A nanobody against the ChsH2 C-terminal OB-fold domain-containing protein

The surface covered by this nanobody, on the ChsH2 C-terminal OB-fold domain-containing protein from Eubacteriales, consisted mainly of strands and loops rich in aromatic side chains, with charged residues scattered among them. All structures and effects on binding described here came from computation, not measurement.

Target sequence: MTKVLKVELPFDLRTSYDNNIFFETAHNEKKFILPYCNSCNQYYWPAGFICQHCGSKDVEWREASGRGKLYSFVEGRFAFHPAIKEYLPIAICTVDLDEGPRVFGRLVNYDDIEKVPYDVPVNLVWLEDEAKGITITGWELEANTEDK

Starting nanobody sequence: QVQLVESGGGSVQAGGSLRLSCAASGKFDFLIAMGWFRQAPGKEREGVAALFEVFGLLYYADSVKGRFTVSLDNAKNTVYLQMNSLKPEDTALYYCAAEVLTTRGGVPYLDPPYWGQGTQVTVSA

The two are predicted to dock like this:
């Protein structure tokens, strides 16, 4: 069962025609979905109506596991606008999903960014701003999930 | 290791337009966030606009909403600030700042971010 954290997101979420269904499904159903090509039998990202690998239009959204390996990360400590200052630090990561694609998200539930290891299992955590009606992806180290 | 070079500044009359550019070069995996800041003589530096491309997040200061537009050209690692309906109070030295995701093995935090040297914008009455 995917964890949901209630947060304040000091930005407005911008979506596109290609990815709005991802964010709507995340917020309304708490389901992690990815585009899947039925012609070359692989998940892909970013979203699109045409498979970026083979050009097929035979694509659909499929539920994905919310599991992967932490590839890279950085902790942002600078307020690009005064309104975000109270929410710092903010960590950004990339995750190699079990399904194949590499995706971005927030890294959450870590203690010291300098001690975070690469290539370790991570699990999806939904970051929900209930007042704004938006939900984005967070990722936490699997080792940190049991009693926190 | 990462350089930011601003361009496009100049002098215009009130009501005019300018387009600033900030080109990022060097070794990094991804451009995570970029922002435009400005500083008028004797004043503190203030944020103008910011873009968190990886999440599709966009931010504008209240004083520039509806007049300024920030955009990114990923192929050139260049962010733009289109400034329309310029006012004398927009006169300042304009800087860009960026956060990047460097290659693995580097320091996993940015404080301070990378900064450009600035480009002057002057708006006459």
């Amino acid at each position: 069962m995917t964890k949901v954290l209630k947060v304040e997101l000091p930005f407005d979420l911008r979506t596109s025609y290609d990815n709005n269904i991802f964010f709507e499904t995340a917020h309304n159903e708490k389901k992690f979905i990815l585009p899947y090509c039925n012609s070359c039998n692989q998940y892909y990202w970013p979203a699109g109506f045409i498979c970026q690998h083979c050009g097929s239009k035979d694509v659909e959204w499929r539920e994905a596991s919310g599991r992967g390996k932490l590839y890279s990360f950085v902790e942002g400590r600078f307020a690009f606008h005064p309104a975000i200052k109270e929410y710092l630090p903010i960590a950004i990561c990339t995750v190699d999903l079990d399904e194949g694609p590499r995706v971005f998200g927030r890294l959450v539930n870590y203690d010291d960014i300098e001690k975070v290891p690469y290539d370790v299992p991570v699990n999806l955590v939904w970051l929900e701003d209930e007042a704004k009606g938006i939900t984005i992806t967070g990722w936490e180290l699997e080792a940190n999930t049991e009693d926190k | 290791q990462v350089q930011l070079v601003e361009s496009g500044g100049g002098s215009v009359q009130a009501g005019g337009s300018l387009r600033l550019s900030c080109a990022a070069s060097g070794k990094f995996d991804f451009l995570i966030a970029m922002g435009w800041f400005r500083q008028a003589p004797g004043k503190e530096r203030e944020g103008v606009a910011a873009l968190f491309e990886v999440f599709g997040l966009l931010y504008y200061a209240d004083s520039v909403k509806g007049r300024f537009t920030v955009s990114l050209d990923n192929a050139k690692n260049t962010v733009y600030l289109q400034m329309n309906s310029l006012k004398p109070e927009d006169t300042a030295l304009y800087y860009c700042a960026a956060e990047v995701l460097t290659t693995r093995g580097g320091v996993p935090y940015l404080d301070p971010p990378y900064w450009g040297q600035g480009t002057q914008v002057t708006v006459s009455a």

Residues were numbered sequentially along each chain, without an antibody numbering scheme. In the starting model, the binder's CDR2 lay against target Phe11, Leu13 and Arg14, while CDR3 followed the target strand from Tyr71 to Glu75. Framework and CDR residues together covered the target loop bearing Phe78 and Phe80. Each trial mutated the running best, initially the starting nanobody.

Trial 1, p.Leu58Thr in CDR2, scored level with the start and was not kept. Threonine lay against target Arg14, as leucine had, and its backbone formed a hydrogen bond with that of target Asp12. Such a bond requires no particular side chain, and the larger hydrophobic group appeared dispensable.

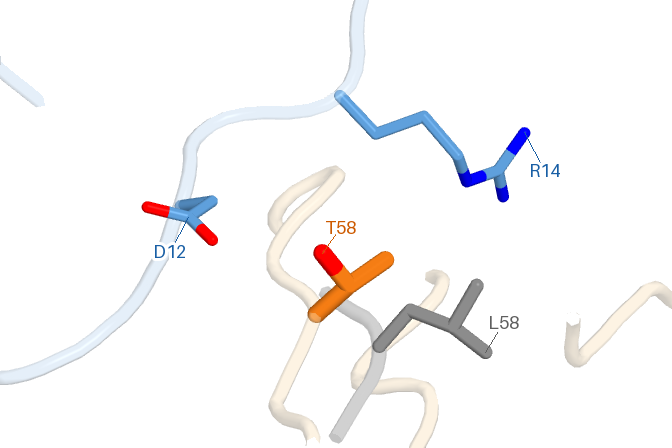
The p.Leu58Thr site, with the old side chain in gray, the new one in orange, and target Asp12 and Arg14 in blue. Dashes in these pictures mark polar contacts in a single prediction; the description keeps to bonds found in a majority of the models.

In trial 2, p.Phe30Trp in CDR1 left predicted binding essentially unchanged, so phenylalanine stayed. Either ring rested on target Phe104, and the larger indole found no additional partner.

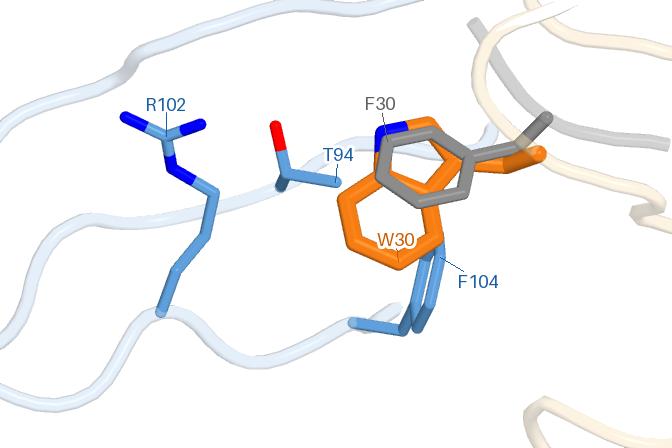
The p.Phe30Trp site with target Thr94, Arg102 and Phe104.

Trial 3, p.Pro113Leu in CDR3, scored far below the start. Leucine preserved proline's contact with target Phe78, but binder Phe37 lost that same ring, binder Leu101 left target Phe73, and binder Arg104 lost its hydrogen bond to target Tyr71. Proline restricts the backbone, and these scattered losses suggested that it had helped to shape CDR3.

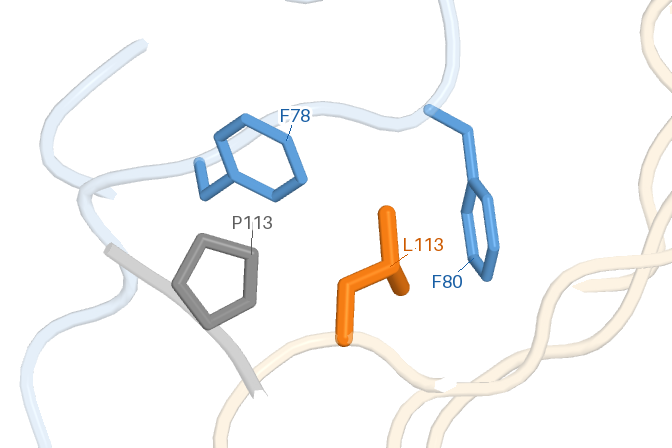
The p.Pro113Leu site with target Phe78 and Phe80.

In trial 4, p.Arg104Pro in CDR3 was predicted to impair binding. Arginine had lain against target Tyr71 and Tyr118, donated a hydrogen bond to the Tyr71 backbone and formed a salt bridge with target Asp119. Proline, short and uncharged, held no lasting contact, and neighbouring binder Gly105 lost its hydrogen bond to target Tyr118.

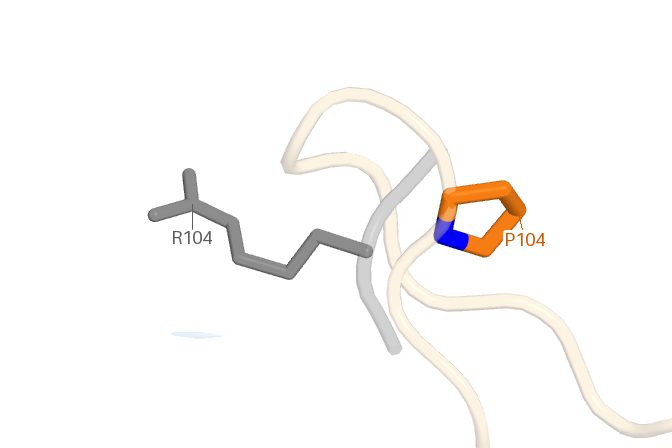
The p.Arg104Pro site, with the old binder laid onto the new pose.

Trial 5 introduced p.Pro113Arg, which was predicted to impair binding severely. Arginine failed to hold target Phe78, and binder Ala33 and Glu99 came away from target Phe80, although binder Tyr59 reached it. With both a hydrophobic and a charged replacement faring badly, proline's compact, constrained ring seemed the important feature.

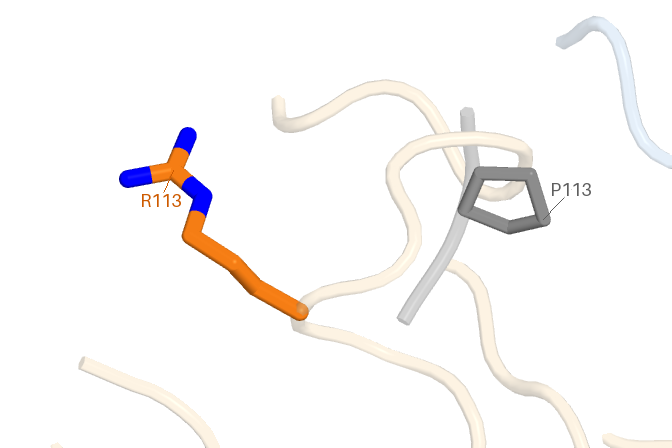
The p.Pro113Arg site, with the old binder superimposed on the new pose.

Trial 6, p.Gly105Ala in CDR3, scored above the start and became the running best. Glycine's backbone hydrogen bond to target Tyr118 disappeared, and alanine made no persistent contact of its own, but binder Thr103 now met target Tyr71. The benefit was probably indirect: alanine allows fewer backbone conformations and may have favored a loop shape suited to this surface.

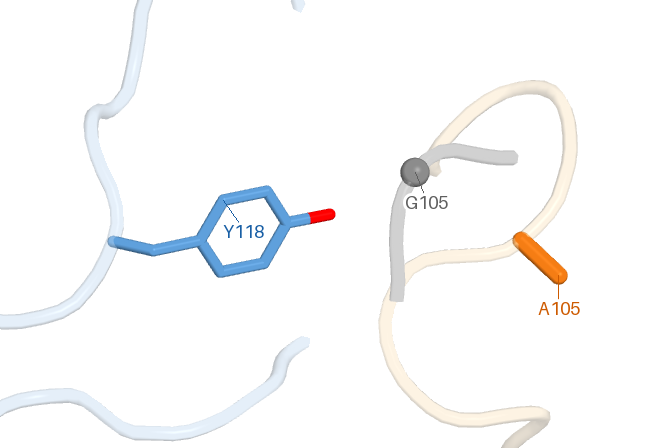
The p.Gly105Ala site with target Tyr118.

In trial 7, p.Tyr59Trp in CDR2 was predicted to improve binding and was carried forward. In the running best, tyrosine had rested only on target His81. Tryptophan spread across target Phe80, His81 and Pro82 and hydrogen-bonded to His81, so its broad ring and polar NH appeared well matched to this loop. Contacts also shifted elsewhere, with binder Glu53 gaining a salt bridge to target Arg14 and binder Leu57 exchanging target Leu13 for Ile136.

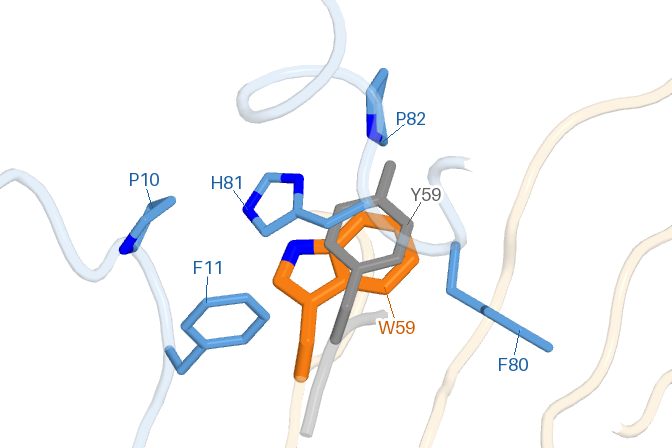
The p.Tyr59Trp site with target Pro10, Phe11, Phe80, His81 and Pro82.

Trial 8, p.Leu58Ser + p.Leu101Phe, scored about the same as the running best and was set aside. In CDR2, serine retained the backbone hydrogen bond to target Asp12 and the contact with target Arg14. In CDR3, phenylalanine kept leucine's target partners, Val74 and Phe104, and added Ser72, Phe73 and Thr94. The wider contact brought no net gain, though opposing effects of the two mutations could not be excluded.

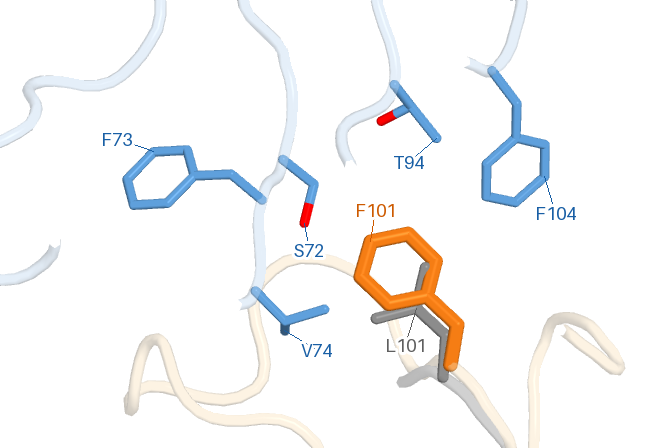
The p.Leu101Phe site with target Ser72, Phe73, Val74, Thr94 and Phe104.

With p.Leu51Phe + p.Arg104His, trial 9 fell far below the running best. Phenylalanine in CDR2 only grazed target Arg14, against which leucine had rested. Histidine gave up arginine's interactions with target Tyr71, Tyr118 and Asp119. Being shorter and mostly neutral, it was a plausible cause of the decline, although the pairing left its share uncertain.

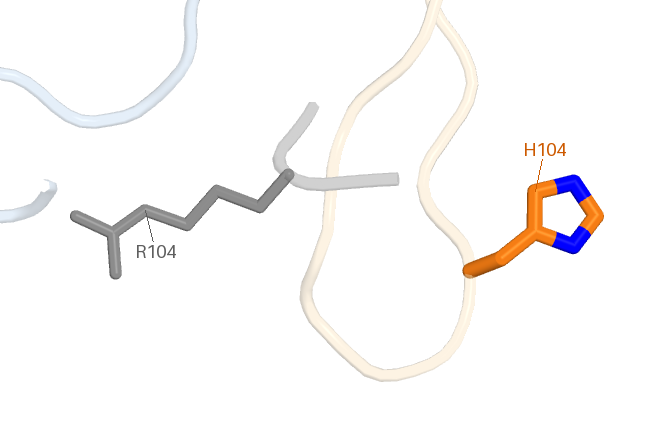
The p.Arg104His site, with the old binder laid onto the new pose.

Trial 10, p.Phe30Tyr + p.Met34Thr in CDR1, scored above the running best, and both mutations were kept. Tyrosine lay on target Phe104 as phenylalanine had, while threonine, like methionine, scarcely reached target Phe80. Binder Phe55 gained target Ile136 and binder Leu57 gained target Leu13 and Ile134, whereas the salt bridge from binder Glu53 to target Arg14 was among the losses. The local contacts did not explain the gain, and neither mutation could be credited alone.

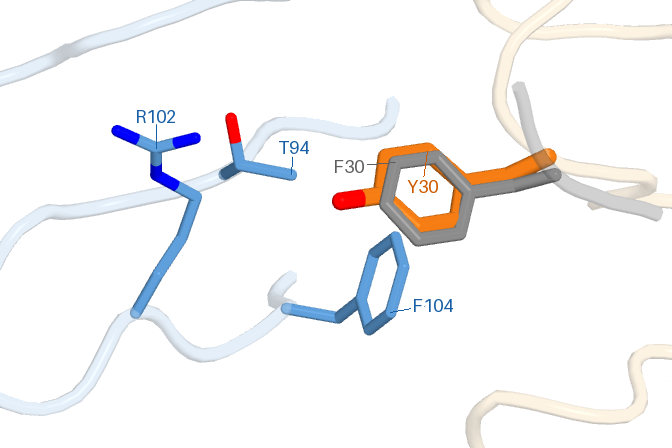
The p.Phe30Tyr site with target Thr94, Arg102 and Phe104.

In trial 11, p.Glu99Arg + p.Ala105Asn in CDR3 was predicted to impair binding greatly. Glutamate had lain against target Phe80, and alanine had only brushed target Tyr118. The variant could not be placed reliably on the target, so its contacts remained unknown. A longer, oppositely charged side chain beside target Phe80 was one possible cause.

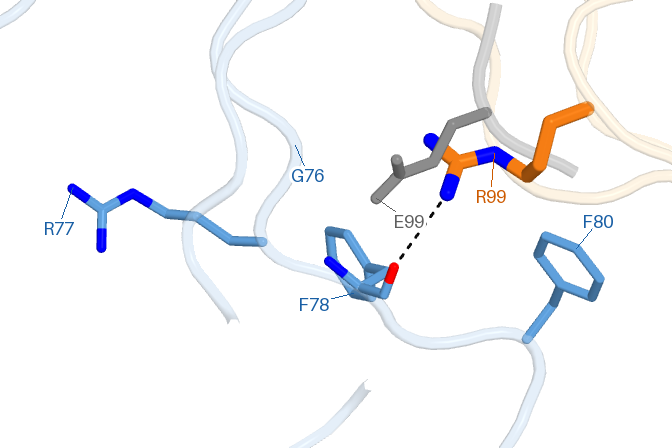
The p.Glu99Arg site with target Gly76, Arg77, Phe78 and Phe80.

Trial 12, p.Ile32Val in CDR1, made no appreciable difference to predicted binding and was not adopted. Valine maintained the contact with target Ile92, which binder Phe52 now also reached. A slightly smaller branched side chain seemed sufficient for this hydrophobic spot.

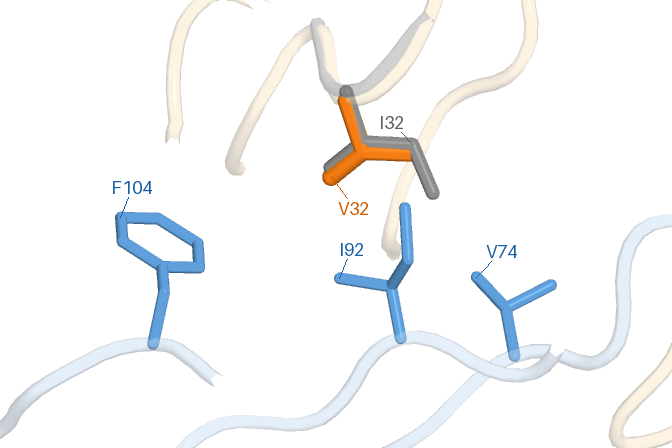
The p.Ile32Val site with target Val74, Ile92 and Phe104.

In trial 13, p.Tyr30Leu scored below the running best. Leucine still touched target Phe104, but binder Trp59 lost its hydrogen bond to target His81. Since phenylalanine, tryptophan and tyrosine had all been accommodated here, a flat aromatic ring probably suited target Phe104 better than an aliphatic group.

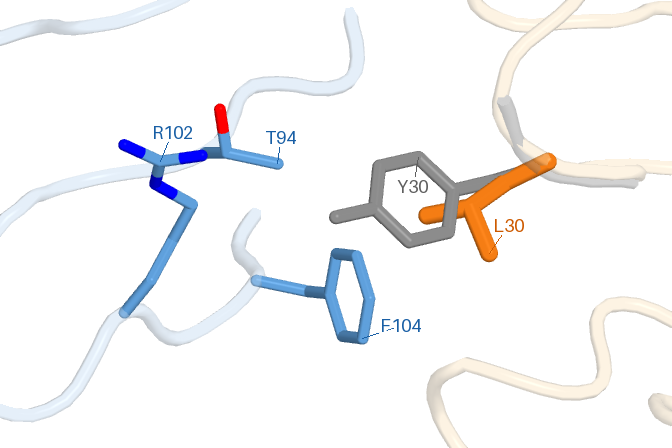
The p.Tyr30Leu site with target Thr94, Arg102 and Phe104.

Trial 14, p.Leu57Phe + p.Leu58Met in CDR2, was predicted to impair binding. Phenylalanine kept target Phe11, Leu13 and Ile134 and added Leu9 and Ile136, while methionine preserved the contacts with target Asp12 and Arg14. However, binder Phe55 left target Ile92, and framework Val70 lost a backbone hydrogen bond to target Arg14. The new side chains may have won local contact at the expense of the surrounding fit.

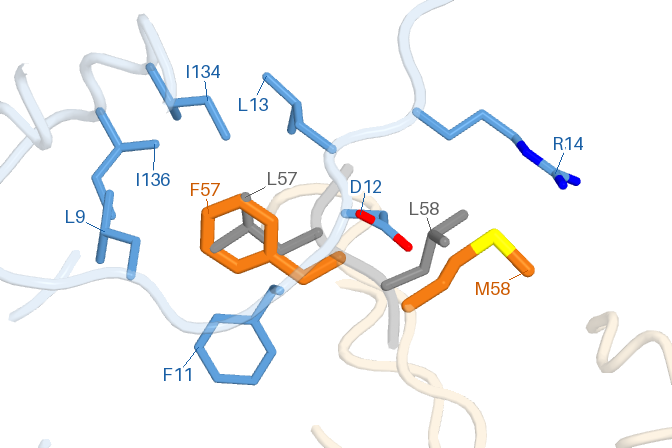
The p.Leu57Phe + p.Leu58Met sites with target Leu9, Phe11, Asp12, Leu13, Arg14, Ile134 and Ile136.

In trial 15, p.Tyr30Glu + p.Phe55Asp scored below the running best. Glutamate remained against target Phe104 but offered it no ring. In CDR2, phenylalanine had covered target Ile92, Gly105, Arg106 and Ile136; aspartate kept Ile136 and formed a salt bridge with Arg106. The cost of stripping water from acidic groups on a largely hydrophobic surface probably outweighed the new charge pairing.

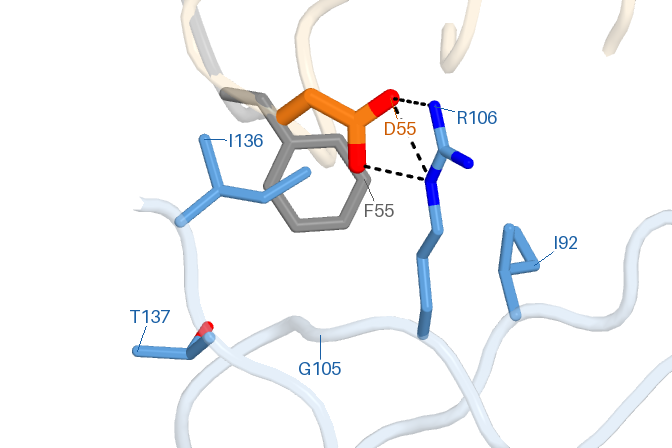
The p.Phe55Asp site with target Ile92, Gly105, Arg106, Ile136 and Thr137.

Trial 16, p.Ile32Leu, scored on a par with the running best, and isoleucine stayed. Leucine reached target Phe104 as well as Ile92, while binder Leu110 lost target Val74. Together with the valine result, this suggested a site tolerant of different aliphatic shapes.

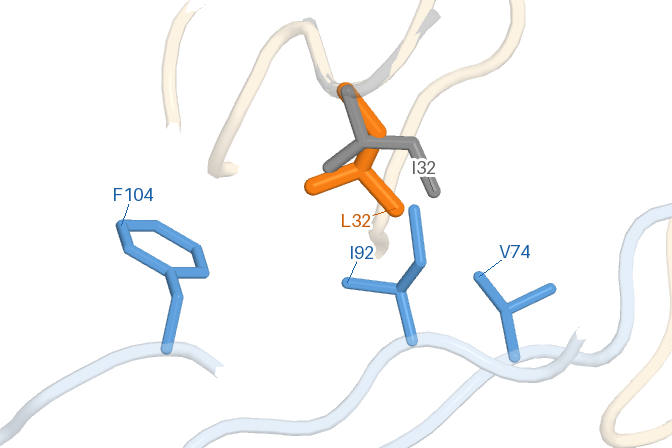
The p.Ile32Leu site with target Val74, Ile92 and Phe104.

In trial 17, p.Ala50Gly + p.Arg104Trp was predicted to impair binding sharply. Glycine removed the CDR2 methyl group that had touched target Phe80. Tryptophan, despite its size, took up none of arginine's contacts with target Tyr71 and Tyr118 and had no charge to offer target Asp119. Either loss could have contributed.

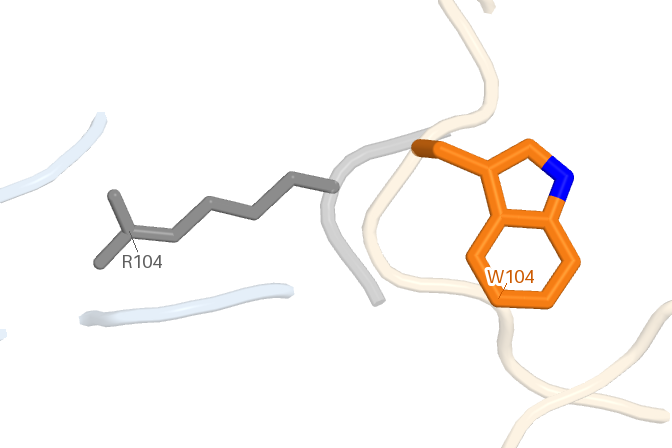
The p.Arg104Trp site, with the old binder superimposed on the new pose.

Trial 18, p.Leu57Glu + p.Tyr109Ser, scored far below the running best. Glutamate retained target Phe11 but lost Leu13 and Ile134, hydrophobic partners ill suited to a carboxylate. In CDR3, tyrosine had spanned target Glu75, Arg77, Ile113 and Glu114, a surface that the small serine hardly reached. The decline probably reflected thinner packing at one or both sites.

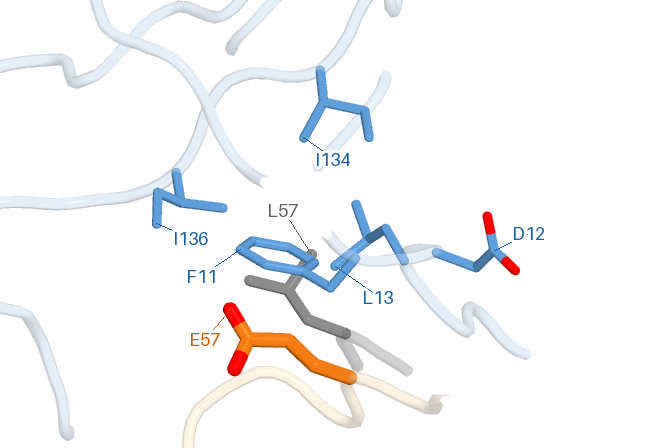
The p.Leu57Glu site with target Phe11, Asp12, Leu13, Ile134 and Ile136.

The best design overall was that of trial 10, carrying p.Phe30Tyr + p.Met34Thr + p.Tyr59Trp + p.Gly105Ala. It scored far above the start, and its interface was modelled with confidence.

Final nanobody sequence: QVQLVESGGGSVQAGGSLRLSCAASGKFDYLIATGWFRQAPGKEREGVAALFEVFGLLWYADSVKGRFTVSLDNAKNTVYLQMNSLKPEDTALYYCAAEVLTTRAGVPYLDPPYWGQGTQVTVSA

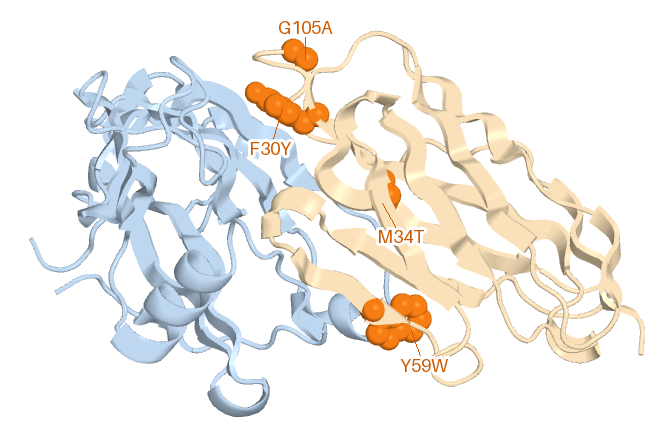
The final complex, with the target in pale blue, the binder in pale orange and the side chains that differ from the start as orange spheres.

The predictions favored a binder that met this target's aromatic and aliphatic patches with similar chemistry. That meant tryptophan at binder position 59 against target Phe80 to Pro82, and an aromatic ring at position 30 against target Phe104. In CDR3 they favored Arg104, pairing with target Asp119 beside Tyr71 and Tyr118, along with Pro113 and Ala105, which probably acted through loop shape. Binder Ala50, Phe55, Leu57, Glu99 and Tyr109 also appeared worth keeping, as did Thr34, although that evidence came only from paired mutations. Backbone hydrogen bonds tied CDR2 to target Asp12 and Arg14, and CDR3 to target Glu75.

Binder position 32 accepted other aliphatic residues and position 58 small polar ones, without predicted gain. The predictions disfavored replacing binder Arg104 or Pro113, as well as combinations that put acidic groups on hydrophobic patches or shrank binder Ala50 or Tyr109. Additional contact alone did not ensure better predicted binding, as phenylalanine at binder positions 57 and 101 illustrated.